Client: My target is a putative lipoprotein from Laribacter hongkongensis, possibly just one domain of it.

Target sequence: MPKNIKPVNFLPAILLAICAFHVQQAHALCTLACSCSVSVTSVAFGTYNVFSPTPLTGTGSVDVSCGGVAGLLVPYDIAISAGAYPQTGVSTRRMANGSNMMAYSLYTNATRSIIWGDGTEGSQKISDSLTLVLLGNVSRSYPVYGSIPAGQMLTPGSYSDTPTVTLTYY

Starting nanobody: QVQLQESGGGLVQPGGSLRLSCAASGTLSSIKEVGWYRQAPGKERELVASITSNGHTAYAESVEGRFTISRDNVKNTLYLQMNSLKPEDTAMYYCRDLRSTSWGQGTQVTVSS

This is the structural model for those sequences.
């Protein structure tokens, strides 16, 4: 006869992962005619299962808002830094739990094939533009597609990184 | 040249909703940026919302949160869902390739109590 049934939902491999962003603006040429800002939503991956055969994905956002002279076309670039714990750079980003590291990547596209970075290591910045309107700002939203590769054997705990999102507008 | 034809305008009460349609004669997803402009009587035309070929949307602050632009590549149609309509939204609405210099006939939206 079974004497005790232990709960099956004990998860010593509870790995919570979040990629928050630090925002930075680089002023460029249109200081008199336009003003742009950026706001971000973190990539909250949720719980990483070390036994899952598939990557854990998540989505955040980068929102660009510009105002100024109506009809003006404002070009800009959006870069994302390598974060605090890369091996080599933007293509080798890691989240940290103390000294423990979890590899992850950030992409510009939903198929997660184009690394969103600073133009190094085969990554791309997002380059785009906004046409300003008469009253208020115009805003455009860019999903940040995140992925944590499967098959990482990791110490349980909270993993995080805070890459810098840099908006440069002209 | 891709030709765009607007439809779906009408008379609606404040707080109501309308969905505008823009049927394309060619491949809509090949246009780098396509969007909706509006022109109220006595005013200049203004961009309201746009979507890039990569699917990135932009909105004027005056409509953000109330209007939603979308593209159906199967039906080859651009939409503007307009919610929480205000009298200030009364205008002729145009869809257009943002790089084009030509305008269609537009579709009238009238918001009045």
């Amino acid at each position: 006869m079974p004497k005790n049934i232990k709960p099956v939902n004990f998860l010593p491999a509870i790995l919570l992962a979040i990629c928050a962003f630090h925002v930075q603006q680089a002023h460029a040429l249109c200081t008199l005619a336009c003003s742009c800002s950026v706001s971000v939503t973190s990539v909250a991956f949720g719980t990483y299962n070390v036994f899952s055969p598939t990557p854990l994905t998540g989505t955040g956002s980068v929102d660009v808002s510009c105002g100024g002279v109506a009809g003006l076309l404002v070009p800009y670039d959006i870069a994302i830094s390598a974060g605090a714990y890369p091996q080599t750079g933007v293509s080798t980003r890691r989240m940290a739990n103390g000294s423990n590291m979890m590899a992850y990547s950030l992409y510009t596209n939903a198929t997660r094939s184009i690394i969103w970075g600073d133009g190094t290591e085969g990554s791309q910045k997002i380059s785009d533009s906004l046409t300003l309107v008469l009253l208020g700002n115009v805003s455009r939203s860019y999903p940040v597609y995140g992925s944590i590769p499967a098959g990482q054997m990791l110490t349980p705990g909270s993993y995080s990184d805070t890459p810098t999102v840099t908006l440069t507008y002209y | 040249q891709v030709q765009l034809q607007e439809s779906g305008g009408g008379l609606v009460q404040p707080g109501g909703s309308l969905r505008l349609s823009c049927a394309a004669s060619g491949t809509l997803s090949s246009i780098k940026e396509v969007g909706w402009y509006r022109q109220a009587p006595g005013k200049e035309r203004e961009l309201v919302a746009s979507i890039t070929s990569n699917g990135h949307t932009a909105y004027a602050e005056s409509v953000e949160g109330r209007f939603t632009i979308s593209r159906d590549n199967v039906k080859n149609t651009l939409y503007l869902q307009m919610n929480s309509l205000k009298p200030e939204d009364t205008a002729m609405y145009y869809c257009r390739d943002l790089r084009s210099t030509s305008w269609g006939q537009g579709t009238q939206v009238t918001v009045s109590s």

Where does the binder sit?

Consultant: Along the target strand that runs through Ser139 and Arg140, and the neighbouring loops. The structures and binding effects here all come from computation, not measurement. Numbering is sequential along each chain, rather than by an antibody scheme.

The binder's Glu33, in CDR1, forms a salt bridge with target Arg140. In CDR2, His56 rests against target Arg140 and Tyr142, Ala58 touches Arg140, and Tyr59 pairs backbone to backbone with Ser139. In the framework, Ala60 meets target Val133 and Glu61 hydrogen-bonds to Asn137. This design is our baseline until a variant beats it.

Client: What is the expected outcome of Thr57Gly, in CDR2?

Consultant: Binding is likely much improved, so this becomes the baseline. Either residue only grazes target Ser139, Arg140 and Ser141. The binder's Leu47 gains contact with target Thr131, and glycine may let the backbone settle differently, but the contacts don't really explain so large a gain.

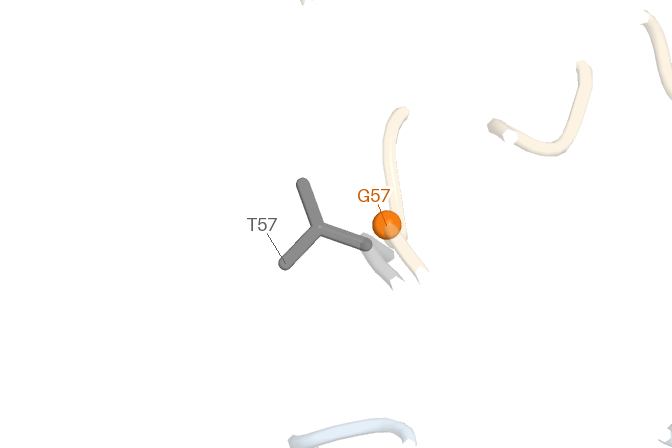
Thr57Gly, with no target residue near enough to draw; close-ups show old side chains in gray, new ones in orange and target residues in blue. The close-ups each come from a single predicted structure, whose polar contacts are dashed; the text counts only contacts that most of the models share.

Client: Would Thr52Tyr, also in CDR2, make the binder better?

Consultant: Probably not; it looks far worse. Thr52 lies at the fringe of target Asp128 and Arg140, and with tyrosine the binder has no reliable predicted placement. There may be too little room for a large ring.

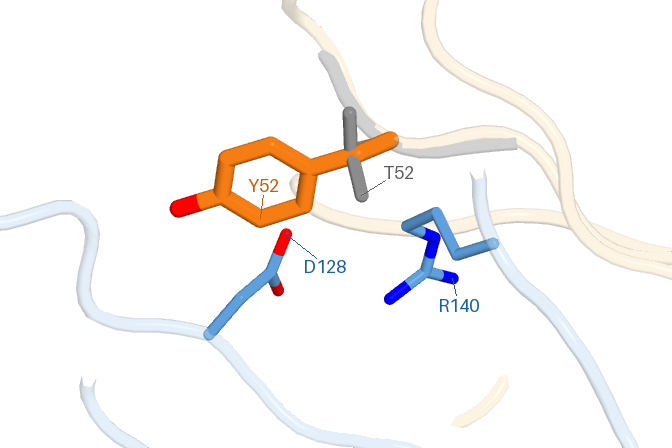
Thr52Tyr overlaid on the earlier pose, with target Asp128 and Arg140.

Client: Which way does binding move with Glu33Asp, Ala58Asp and Tyr59Asn together?

Consultant: Steeply downward, in the prediction, with no dependable pose. Glu33 bridges to target Arg140 while lying near the like-charged Asp128. Aspartate shortens its reach, and another at 58 puts charge where a methyl group touches Arg140. Position 59 also loses its ring. Any of these could be responsible.

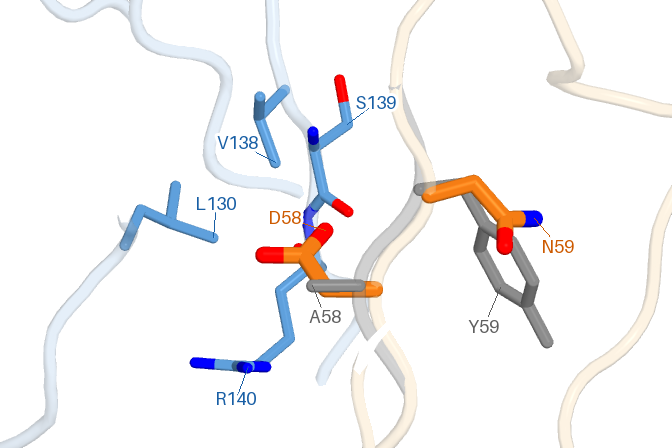
Ala58Asp and Tyr59Asn overlaid on the earlier pose, with target Leu130, Val138, Ser139 and Arg140.

Client: Hypothetically, would Tyr59Trp make binding worse or better?

Consultant: Better, by prediction, and we carry it forward. Tryptophan keeps the backbone hydrogen bond to target Ser139 and adds packing against Ser139, Arg140 and Ser141. The binder's Gly57 gains a backbone bond to Ser141, while Leu47 loses its Thr131 contact. The broader ring probably covers the strand more fully and steadies the pairing.

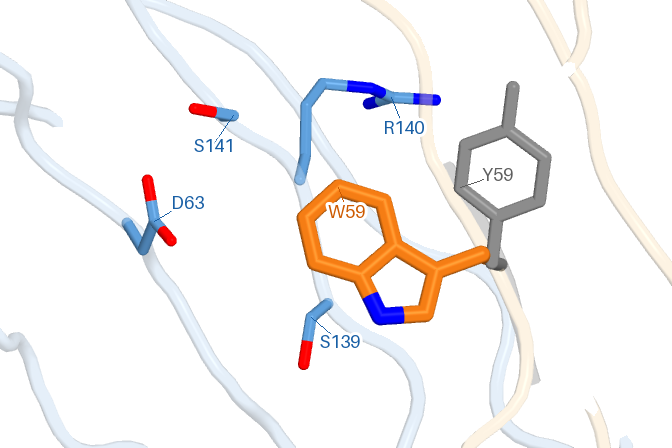
Tyr59Trp beside target Asp63, Ser139, Arg140 and Ser141.

Client: Would ordering His56Tyr give me a better binder than I have now?

Consultant: No, an equivalent one is expected, so His56 stays. Tyrosine still lies against target Arg140 and Tyr142 and reaches Pro143 too, but a backbone-mediated hydrogen bond to Arg140 disappears. The gain and loss may cancel.

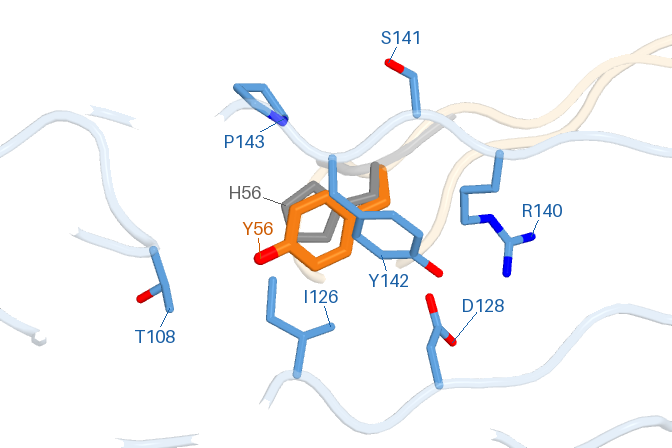
His56Tyr amid target residues including Arg140, Tyr142 and Pro143.

Client: Is the variant with Ser50Thr, Gly57Leu and Trp59Gln, all in CDR2, a better binder than the baseline?

Consultant: No, it is predicted to be far poorer. The backbone bonds to target Ser139 and Ser141 survive, and the binder's Leu47 picks up target Val133. However, position 50 loses its hydrogen bond to Arg140, and glutamine lacks tryptophan's packing. Backbone pairing seems insufficient by itself, though this variant can't apportion the blame.

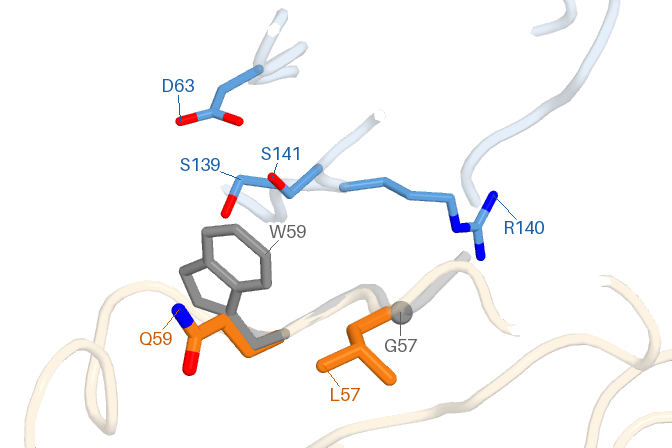
Trp59Gln and Gly57Leu beside target Asp63, Ser139, Arg140 and Ser141.

Client: What should I expect from Ser50Arg, Gly57Ser and Trp59Phe?

Consultant: Binding is likely severely impaired, and no convincing pose emerges. Arginine puts a long, positive side chain where serine bonds to the target's positive Arg140, and phenylalanine offers less surface than tryptophan. Both are plausible causes, but neither is separated from the edit at 57.

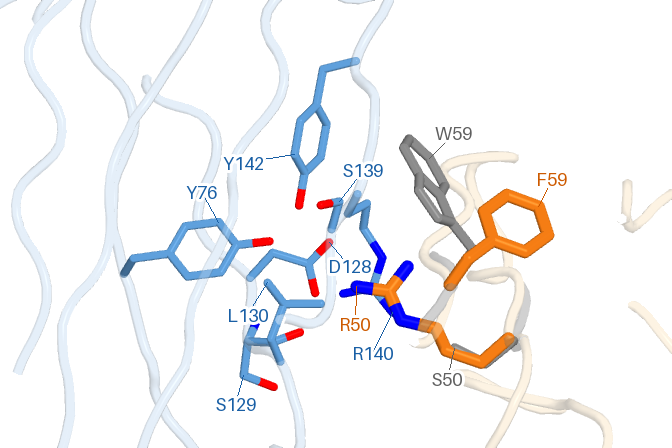
Trp59Phe and Ser50Arg overlaid on the earlier pose, with target residues including Asp128, Ser139 and Arg140.

Client: Would His56Gly improve the binder?

Consultant: Probably not; it looks much worse. Histidine's packing on target Arg140 and Tyr142 dwindles to a faint touch, and the hydrogen bond to Arg140 goes. The binder's Thr52 gains a hydrogen bond to target Asp128 and packing on Asp128 and Arg140, which apparently can't replace the ring.

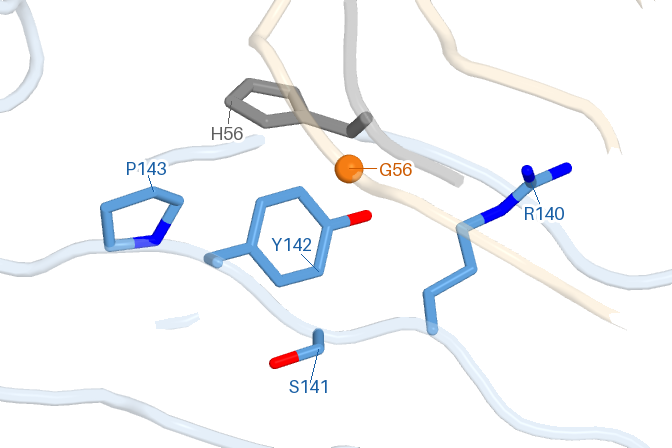
His56Gly beside target Arg140, Ser141, Tyr142 and Pro143.

Client: In which direction does His56Met shift binding?

Consultant: Sharply downward, as modelled. Methionine keeps the hydrogen bond to target Arg140 and the contact with Tyr142, but no longer packs against Arg140. The binder's Gly57 trades its Ser141 bond for one to Arg140, and Leu47 regains target Thr131. A flexible chain may cover arginine less well than a flat ring does.

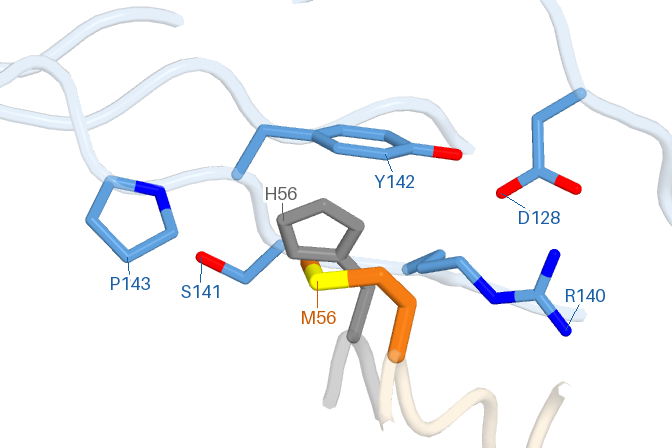
His56Met amid target residues including Arg140, Ser141 and Tyr142.

Client: Suppose I combine His56Tyr, Gly57Thr and, in CDR3, Leu98Ser. Worse or better?

Consultant: Better, according to the prediction, and all three enter the baseline. Tyr56 again gives up the hydrogen bond to target Arg140 and extends its packing to Pro143. Thr57 keeps the backbone bond to Ser141, and neither residue at 98 touches the target consistently.

His56Tyr alone looks neutral, so the contacts leave this gain unexplained and no single edit earns the credit. Threonine's return also suggests that glycine isn't essential at 57 once the neighbours have changed.

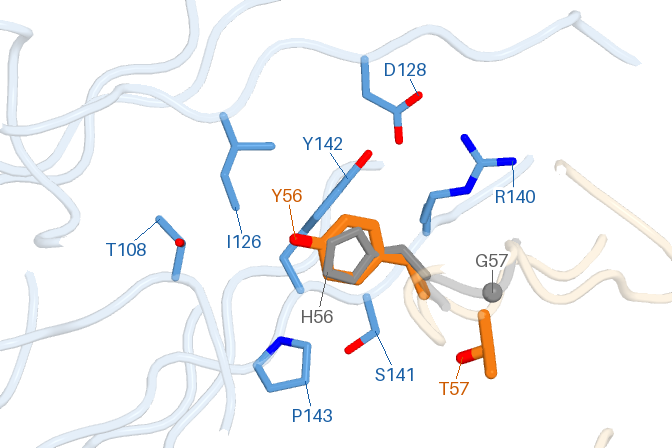
His56Tyr and Gly57Thr amid target residues including Arg140, Ser141, Tyr142 and Pro143.

Client: Would I get a better binder by ordering Trp59Gln on its own?

Consultant: No, a much worse one is predicted. The backbone bond to target Ser139 remains, but the packing along Ser139, Arg140 and Ser141 vanishes. The binder's Ser50 recovers a hydrogen bond to Arg140, which has lapsed in this baseline, without rescuing the variant. With the edit isolated, the ring's coverage looks important.

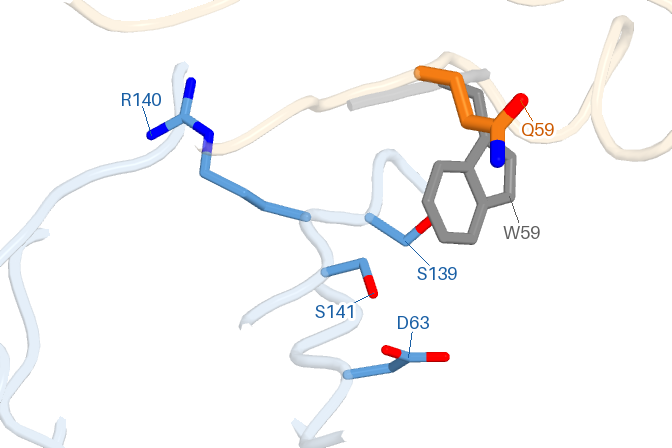
Trp59Gln beside target Asp63, Ser139, Arg140 and Ser141.

Client: Is the Tyr56Phe version a better binder than the baseline?

Consultant: No, it is expected to be poorer. Phenylalanine keeps the packing on target Arg140, Tyr142 and Pro143 and even adds Ile126, so the contacts don't account for the drop. Since only the hydroxyl is removed, I infer that this spot prefers a ring with a polar group, which histidine also has.

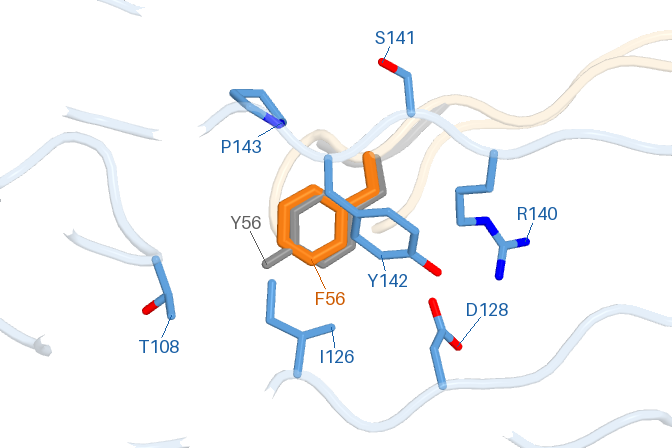
Tyr56Phe amid target residues including Ile126, Arg140, Tyr142 and Pro143.

Client: What is the forecast for Glu33Asn?

Consultant: Binding is likely greatly impaired. Glutamate's salt bridge to target Arg140 gives way to a marginal contact. Asparagine is both neutral and shorter, so the loss probably reflects charge, reach or both.

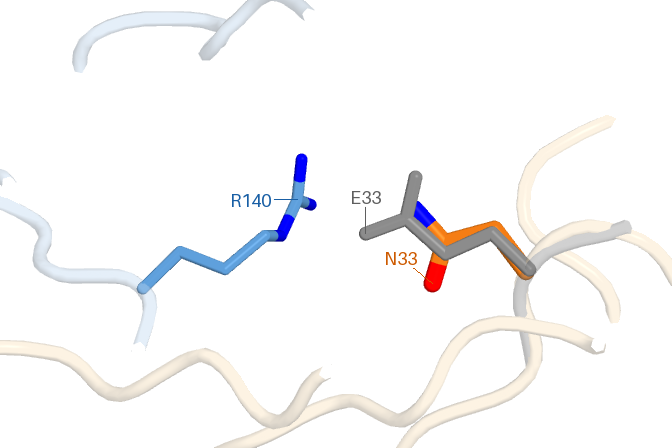
Glu33Asn beside target Arg140.

Client: Would Tyr56Arg make it a better binder?

Consultant: Probably not; it looks far worse. Arginine still meets target Arg140 and Tyr142, and exchanges Pro143 for Ile126. But it replaces the aromatic ring with a flexible chain and brings positive charge next to Arg140, both plausibly costly.

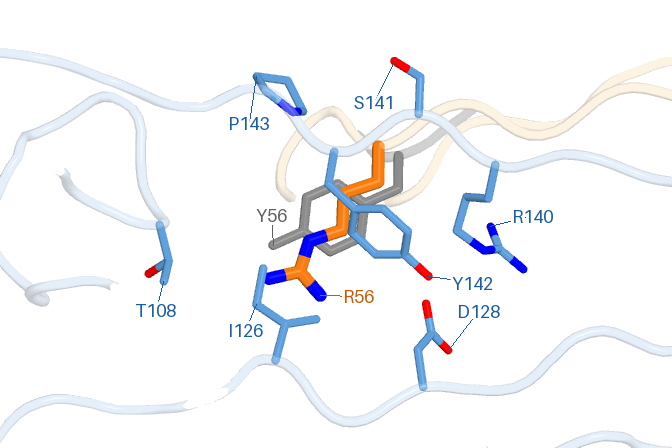
Tyr56Arg amid target residues including Ile126, Arg140, Tyr142 and Pro143.

Client: Which way do Ser50Glu, Ala58Asp and Trp59His take binding?

Consultant: Far downward in the prediction, leaving no trustworthy pose. Acids near target Arg140 may sound attractive, but Ser50 and Ala58 are small, and larger charged groups might crowd the interface or repel the binder's Glu33. Histidine also shrinks the ring at 59, so the cause remains open.

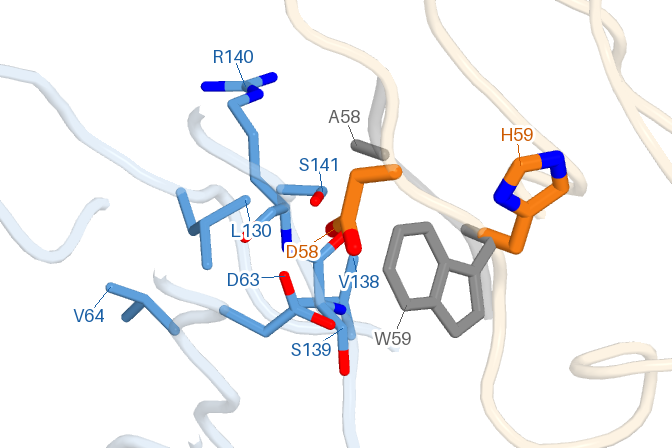
Trp59His and Ala58Asp overlaid on the earlier pose, with target residues including Val138, Ser139, Arg140 and Ser141.

Client: If I made Glu33Ile, Thr57Ser and Trp59Asp, would binding be worse or better?

Consultant: Much worse, by prediction, and the binder can't be placed with confidence. Isoleucine cannot form the salt bridge to target Arg140, and aspartate cannot cover the strand as tryptophan does. Other edits at 33 and 59 are each damaging alone, so this says little about serine at 57.

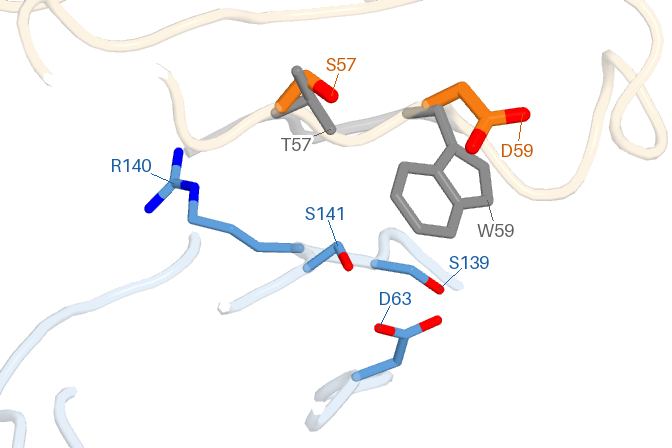
Trp59Asp and Thr57Ser overlaid on the earlier pose, with target Asp63, Ser139, Arg140 and Ser141.

Client: Which design comes out best overall?

Consultant: The one carrying His56Tyr, Tyr59Trp and Leu98Ser, with position 57 back at its original threonine. It is predicted to bind far better than the start, with a confidently modelled interface.

Final sequence: QVQLQESGGGLVQPGGSLRLSCAASGTLSSIKEVGWYRQAPGKERELVASITSNGYTAWAESVEGRFTISRDNVKNTLYLQMNSLKPEDTAMYYCRDSRSTSWGQGTQVTVSS

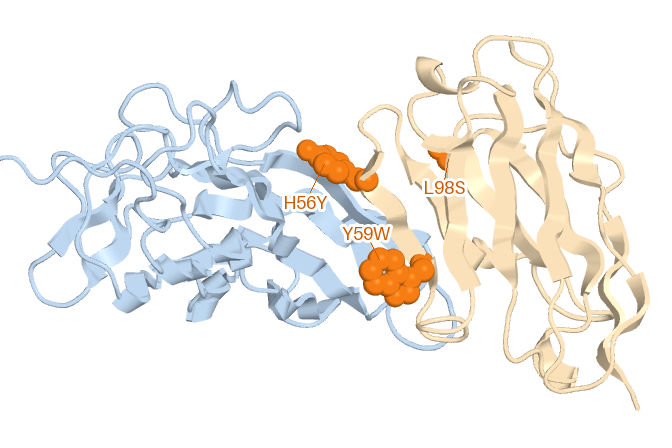
The final complex, with the target pale blue, the binder pale orange and side chains that differ from the start as orange spheres.

Client: So what does this target want from a binder?

Consultant: The predictions favor a binder that pairs with the target's strand and surrounds its Arg140. The backbones of binder residues 57, 59 and 61 bond to target Ser141, Ser139 and Asn137, respectively. Position 57 can be glycine or threonine, depending on context.

For side chains, they favor glutamate at 33 for the salt bridge, tryptophan at 59 to cover the strand, and a polar ring at 56, tyrosine or histidine, against target Arg140 and Tyr142. Small residues at 50, 52 and 58 look safest, although 50 and 58 change only alongside other edits.

They argue against losing the charge at 33, putting tyrosine at 52, swapping the ring at 59 for a smaller polar chain, and using glycine, methionine, arginine or, less severely, phenylalanine at 56.